# Swaps in a minibinder against a DUF371 domain-containing protein from Methanomicrobiales

Target sequence: MKARDTVRARGHPLVQGTHPTTFEVTRDETLTLSGDCIIGIAADKGAADLDPNLRALLCDDRAVLTTRLVAGGQTVVVRSQGSAAFTLDHPADLVWRRSDFVSDRTVGIRSDHVAAALPREFIEALRRGEELVVELEAEIPEGT

Starting binder: SEREMEAELREIIRDFEDAMRKERGELAEVRRRMREVAGTGDEAAKKQLARAEYQILDMMKGVRVGFVQDLEALYRKYIAQ

Folding the sequences together gives this model.
């Protein structure tokens, strides 16, 4: 089973892309304190706004999430897992985590990329304020 | 080998300590700013800082979970079957 959604956000000059365990996209329109994990602001969706079928699939321990981060003519592909513990009810934030930690804004755990792992050229595109498009695909593989 | 395990353990501990130091520093700064605005009428700043505090506390929980997971993975790799 598969489901998809797209989140559109933009970069910001304060994006640093240095956080060692997460990255984040948010509906907030400002970066006030830390650009370490936030890579996109002014997003059109938070976790609660994602496609209902995508949210349902992600709330399963078997779910695999593929995230395509697109900015400045570049694409970074992030692989993550879903979890039966997900609530996906945060109104503004989307967080991908290297760990298994789940809060109301967690959309992916055991992610293979975090902010610090993003190519510096990709981060520089975001620092120029370019659009960030986040393409999400959740899948529960058949046959295990 | 025991030397490889020890090197990986030191790296896990260092990464955890560095991450927590960073988050504690950010938390202290947010809380300082919260005290500065507490007696003002700047409700937008108060709301933004409360949200920042929540986000930092959320990140600290994630760092702690990740540390435990790193230790468990090390144990499985070198000690458990």
């Amino acid at each position: 089973m598969k489901a998809r959604d797209t989140v559109r956000a933009r970069g910001h000059p304060l994006v640093q892309g240095t956080h060692p365990t997460t990255f984040e996209v948010t509906r907030d329109e400002t970066l006030t304190l830390s650009g370490d994990c936030i890579i996109g602001i002014a997003a059109d969706k938070g976790a609660a706004d994602l496609d209902p079928n995508l949210r349902a699939l992600l709330c399963d321990d078997r779910a695999v999430l593929t995230t395509r981060l697109v900015a400045g003519g570049q694409t970074v592909v992030v692989r993550s897992q879903g979890s039966a513990a997900f609530t996906l009810d945060h109104p503004a934030d989307l967080v991908w985590r290297r760990s298994d930690f789940v809060s109301d804004r967690t959309v992916g755990i055991r992610s293979d990329h975090v902010a610090a792992a993003l190519p510096r050229e990709f981060i520089e595109a975001l620092r120029r304020g370019e659009e960030l498009v986040v393409e999400l695909e959740a899948e529960i593989p058949e046959g295990t | 080998s025991e030397r490889e395990m020890e090197a990986e353990l030191r790296e896990i501990i260092r990464d955890f300590e560095d991450a927590m130091r960073k988050e504690r520093g950010e938390l202290a700064e947010v809380r300082r700013r919260m005290r500065e605005v507490a007696g003002t009428g700047d409700e937008a700043a108060k709301k933004q800082l409360a949200r920042a505090e929540y986000q930092i506390l959320d990140m600290m929980k994630g760092v702690r979970v990740g540390f435990v997971q790193d230790l468990e993975a090390l144990y499985r790799k070198y000690i458990a079957q």

All structures and binding effects here are computed predictions, not experimental findings.

## Met59Leu

The first mutant carried Met59Leu, and it was predicted to be a far tighter binder than the starting design. On the binder's second helix, Met59 had rested against target Thr22 and Cys37. Leucine kept both and also reached target His19, so a shorter, branched side chain probably fitted better. Elsewhere, binder Val65 picked up target Ser99, while binder Gln69 lost a hydrogen bond to target Asp100. This mutant became the parent.

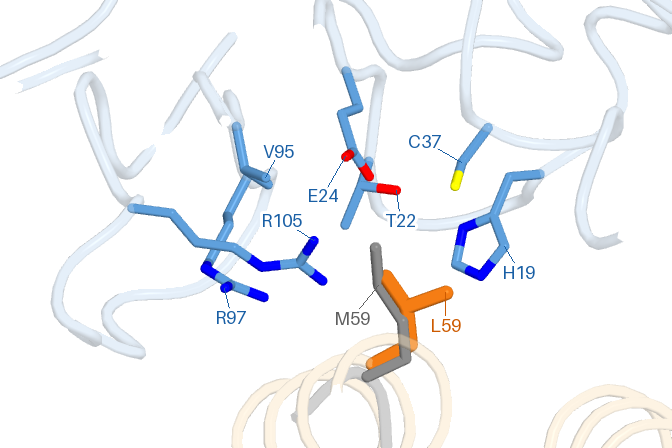
Met59Leu, with the old side chain gray, the new one orange and target residues, including His19, Thr22 and Cys37, blue. Throughout, dashed lines are the polar contacts of just the one model drawn; the discussion ignores those that don't recur across predictions.

## Lys61His

The Lys61His mutant was expected to bind less avidly than the parent. Both side chains lay against target Phe101 from helix 2, though lysine's flexible chain may have followed the ring better than a rigid imidazole could. Binder Val30 also lost touch with target Leu33. Lys61 stayed.

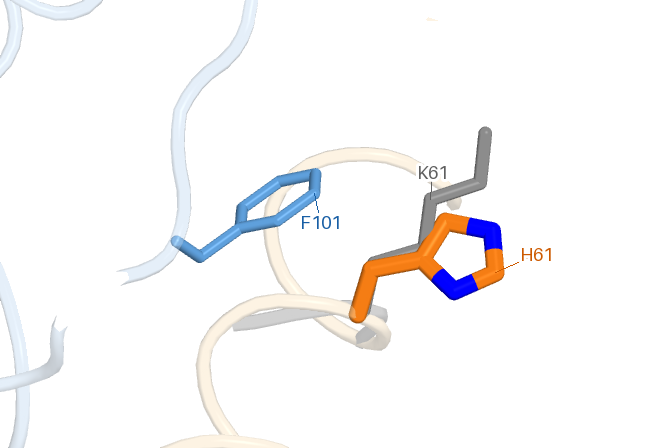
Lys61His beside target Phe101.

## Asp58Ala

Where Asp58Ala was made, predicted affinity fell sharply. From helix 2, Asp58 had formed salt bridges with target Arg97 and Arg105 and a hydrogen bond with target Ser103. A methyl group can supply none of these, which probably explains why the mutant could not be placed reliably on the target. The swap was dropped.

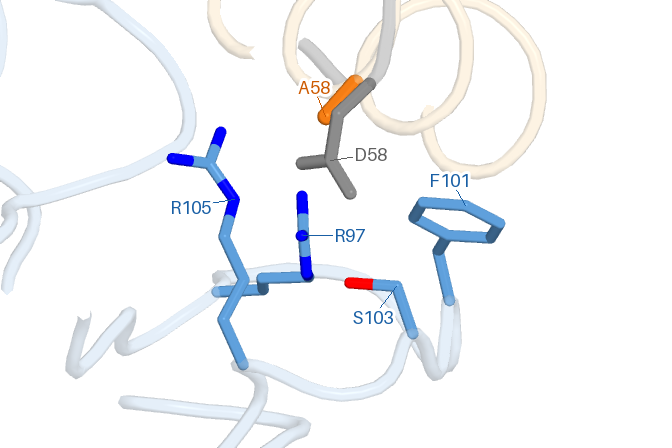
Asp58Ala laid onto the parent's pose, with target Arg97, Ser103 and Arg105.

## Lys61Tyr

Modelled binding with Lys61Tyr worsened. Tyrosine met target Phe101 as lysine had and added no new partner, so the contacts did not explain the loss. Together with the histidine result, it suggested that a ring suits this position less well than lysine, which was kept.

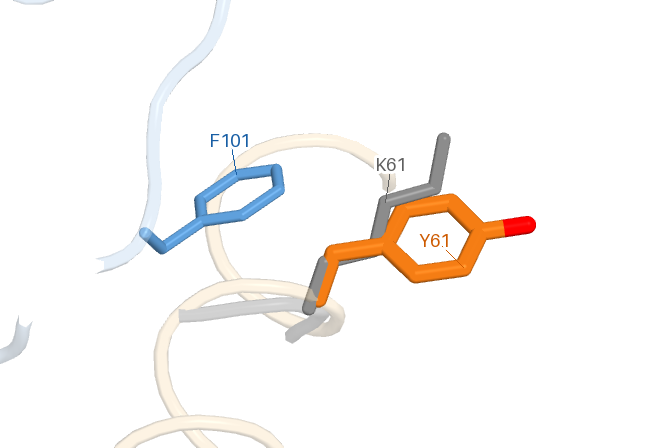
Lys61Tyr next to target Phe101.

## Leu49Glu

For Leu49Glu, the predicted binding outlook was strongly negative. Leu49, on helix 2, had no consistent contact with the target, and the mutant gave no dependable bound structure. Trading a hydrophobic side chain for a charge may have disturbed the binder's own packing, but the contacts could not show that. Leucine remained.

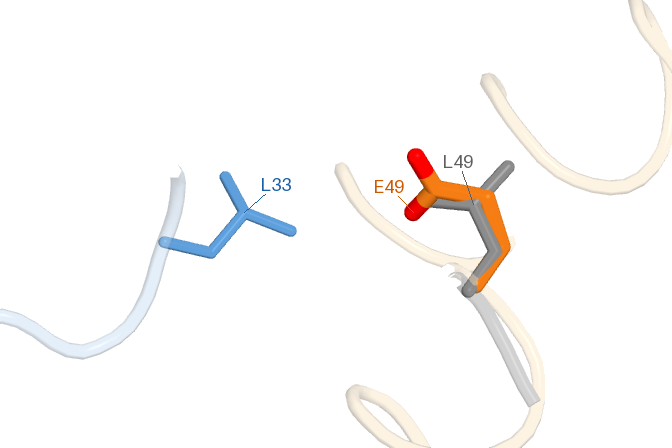
Leu49Glu superimposed on the parent's pose, with target Leu33.

## Glu26Asp

Given Glu26Asp, the mutant was expected to roughly equal the parent in binding. Glu26, on helix 1, sat near the similarly negative target Asp36, and the shorter acid left that mismatch in place. It gained contact with target Leu33, while binder Val65 lost target Ser99. The parent was unchanged.

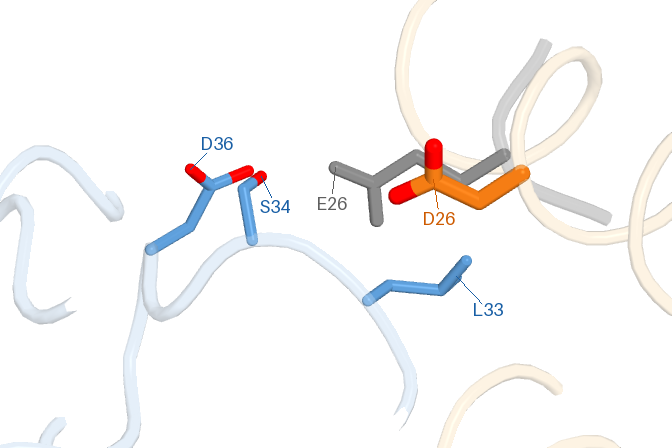
Glu26Asp with target Leu33, Ser34 and Asp36.

## Val65Lys

Next came Val65Lys, which gave a looser predicted binder than the parent. Lysine kept this helix 2 position's contacts with target Ser99 and Phe101 and added a salt bridge to target Asp100, while binder Val30 parted from target Leu33. The new ion pair may not have repaid the cost of ordering and partly desolvating a lysine. Valine was retained.

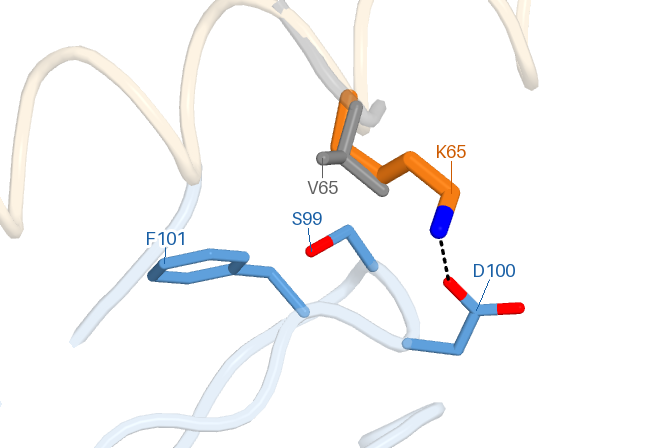
Val65Lys with target Ser99, Asp100 and Phe101.

## Lys22Tyr

The Lys22Tyr mutant was predicted to hold the target less tightly than the parent. On helix 1, Lys22 had made a salt bridge with target Asp36. Tyrosine still touched that acid and hydrogen-bonded to it, but a neutral hydroxyl was probably a poorer partner than a positive charge. The swap was set aside.

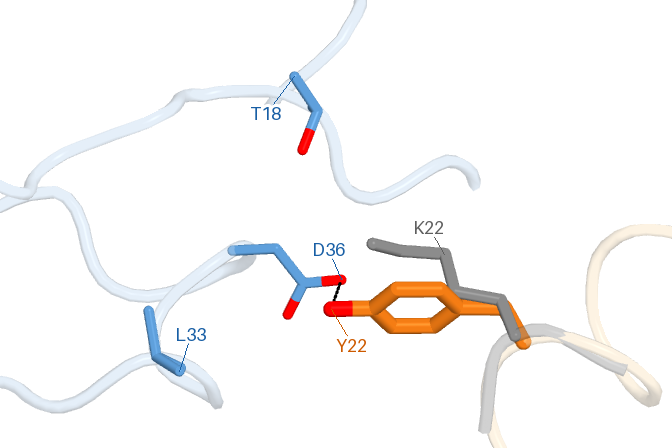
Lys22Tyr with target Thr18, Leu33 and Asp36.

## Ala52Leu

With Ala52Leu in place, computed affinity dropped steeply. Ala52, on helix 2, had no lasting contact with the target, and no trustworthy complex emerged for the mutant. One possible reading is that leucine was too bulky for the available space, though no contact established this. Alanine stayed.

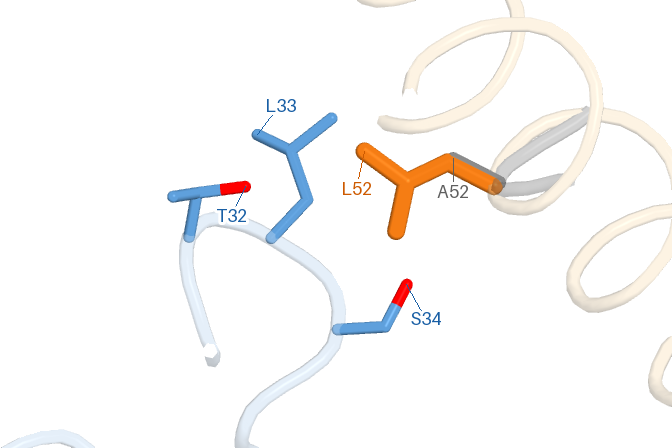
Ala52Leu laid onto the parent's pose, with target Thr32, Leu33 and Ser34.

## Asp58Pro

Predicted binding with Asp58Pro worsened greatly. Like alanine, proline removed the carboxylate that had engaged target Arg97, Ser103 and Arg105, and again no convincing binding mode appeared. Proline may also have distorted helix 2, but the alanine result suggested that losing the acid was enough. Asp58 was kept.

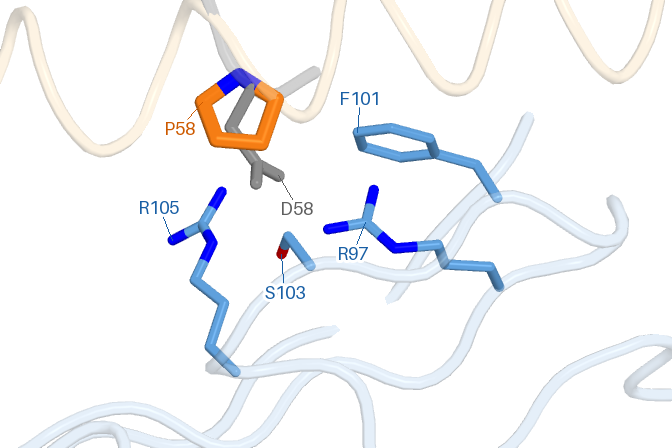
Asp58Pro overlaid on the parent's pose, with target Arg97, Ser103 and Arg105.

## Glu26Lys

The computed binding outlook for Glu26Lys was positive. Reversing the charge replaced the repulsion from target Asp36 with a salt bridge. Since aspartate here had made little difference, charge was the likely cause. Binder Glu29 took over from Val30 against target Leu33, and binder Leu59 lost target Cys37. This mutant became the parent.

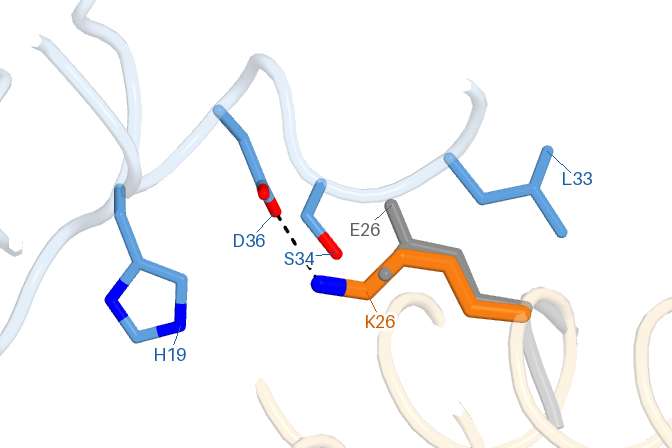
Glu26Lys with target His19, Leu33, Ser34 and Asp36.

## Glu23Asn

Given Glu23Asn, the mutant was expected to fall far short of the parent in binding. Glu23, on helix 1, had hydrogen-bonded to target His19 despite lying near the negative target Asp36. The shorter, neutral asparagine found no stable partner. That lost bond apparently outweighed both the relief from repulsion and a new hydrogen bond from binder Lys26 to the backbone of target Leu33. Glutamate remained.

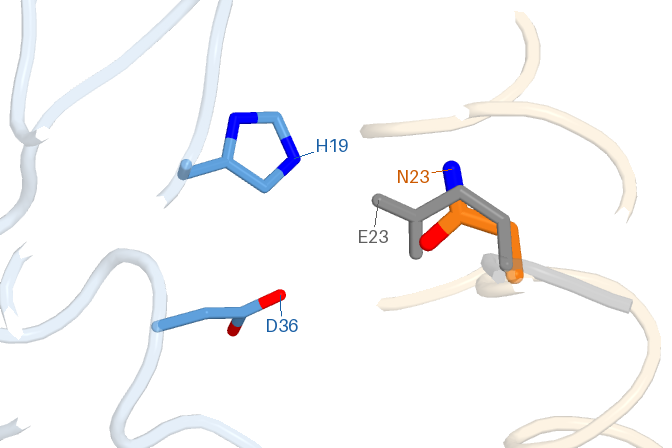
Glu23Asn with target His19 and Asp36.

## Leu59Asn

The next swap was Leu59Asn, and the result was a tighter predicted binder than the parent. Leucine had leaned on target His19 and Thr22. Asparagine kept His19, gave up Thr22 and hydrogen-bonded to target Arg97 and Arg105. It is branched and compact like leucine, and its amide probably suited these polar neighbours better.

Elsewhere, binder Lys26 settled against target Ser34 and Asp36, binder Gln55 gained a hydrogen bond to target Glu24, and binder Glu29 left target Leu33. Asn59 was carried forward.

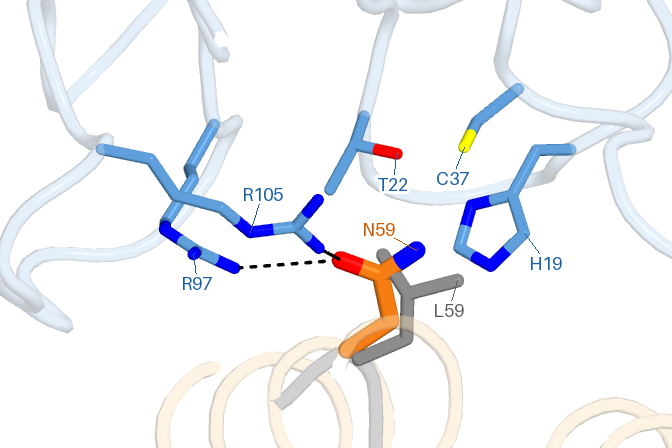
Leu59Asn with target His19, Thr22, Arg97 and Arg105.

## Gln55Arg

The Gln55Arg mutant was predicted to bind more avidly than the parent. From helix 2, glutamine had hydrogen-bonded to target Glu24 and Asp93 and made a backbone hydrogen bond with target Arg105. Arginine formed salt bridges with target Glu24, Asp28 and Asp93 and lay against target Cys37, Ile38 and Arg105.

Matching this acidic cluster seemingly outweighed the nearby positive charge of Arg105 and the loss of binder Asn59's hydrogen bond to target Arg97. This mutant became the parent.

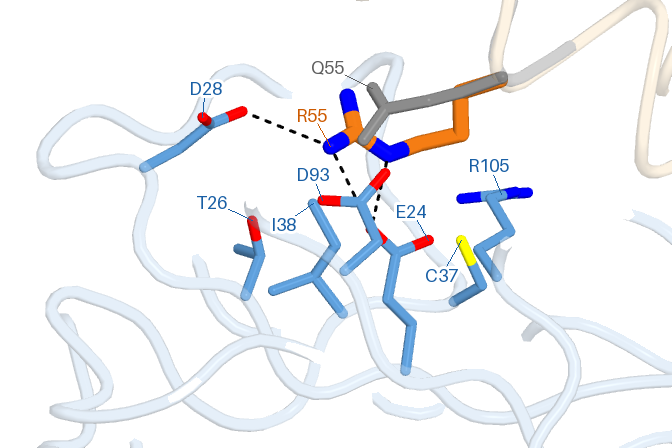
Gln55Arg with target Glu24, Asp28, Asp93 and Arg105.

## Arg55Leu

Where Arg55Leu was introduced, modelled affinity plunged. Leucine touched only target Arg105, giving up all of this position's salt bridges. Binder Arg51 gained contacts with target Glu24, Thr26 and Asp28, evidently without compensating. With arginine ahead of both glutamine and leucine, the site appeared to favor a long, positive side chain. Arg55 stayed.

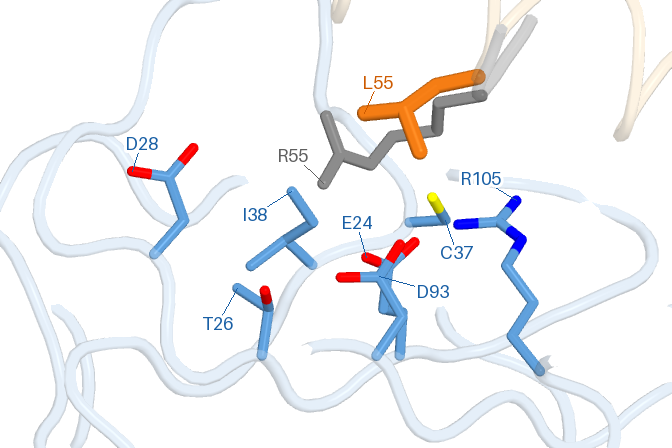
Arg55Leu with target Glu24, Asp28, Asp93 and Arg105.

## Phe67Tyr

Predicted binding with Phe67Tyr held about level. Either ring on helix 2 only grazed target Arg98, so the added hydroxyl probably had little to act on. The parent kept phenylalanine.

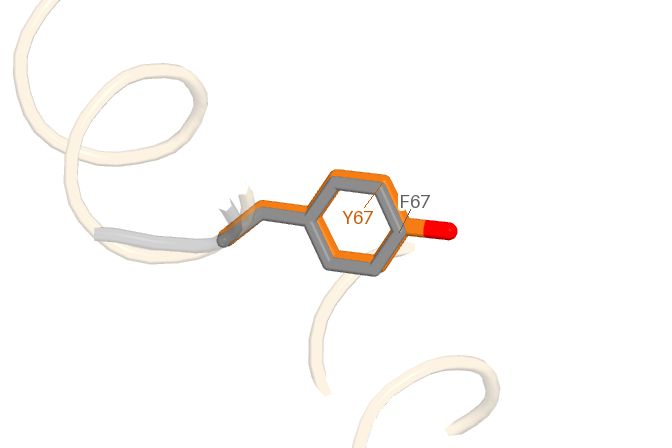
Phe67Tyr, with no target residue close enough to be drawn.

## Gln69Glu

For Gln69Glu, the predicted binding outlook was roughly neutral. Glutamate preserved this helix 2 position's contacts with target Ser99 and Asp100, including the hydrogen bond to the latter's backbone. It also put a negative charge beside Asp100, apparently at little cost. The swap was not adopted.

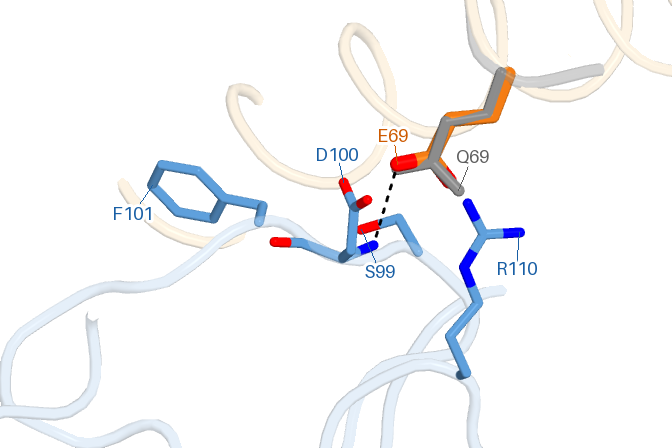
Gln69Glu with target Ser99, Asp100, Phe101 and Arg110.

## Glu26Lys, Gln55Arg and Met59Asn together

The best design carried Glu26Lys, Gln55Arg and Met59Asn, the last by way of leucine. It was predicted to bind far better than the starting design, with a confidently modelled interface.

Final binder: SEREMEAELREIIRDFEDAMRKERGKLAEVRRRMREVAGTGDEAAKKQLARAEYRILDNMKGVRVGFVQDLEALYRKYIAQ

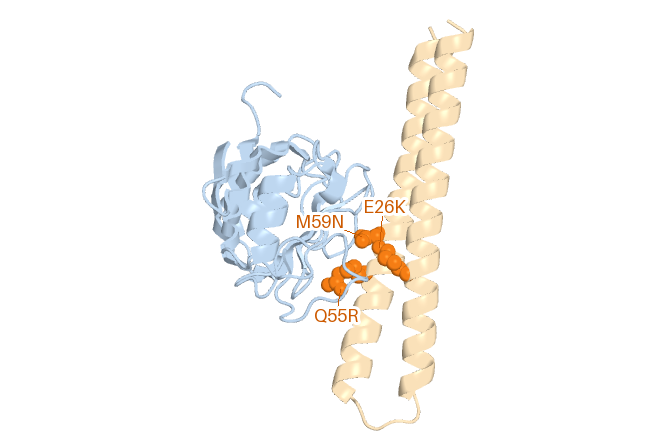
The final complex, with the target pale blue, the binder pale orange and the side chains that differ from the start as orange spheres.

The predictions favored a binder that matched the target's charged patches. On helix 2, that meant Asp58 facing target Arg97 and Arg105, and Arg55, alongside Arg51, facing the cluster of target Glu24, Asp28 and Asp93. Binder position 59 did best with a compact hydrogen-bonding side chain. On helix 1, lysines were preferred at 22 and 26 near target Asp36, and glutamate at 23 to reach target His19.

The swaps predicted to cost most were removing binder Asp58, replacing Glu23 with asparagine or Arg55 with leucine, and putting an acid at 49 or bulk at 52, although those last positions made no regular target contact. Rings at 61, tyrosine at 22 and lysine in place of Val65 were also disfavored, while conservative swaps at 67 and 69 made little predicted difference.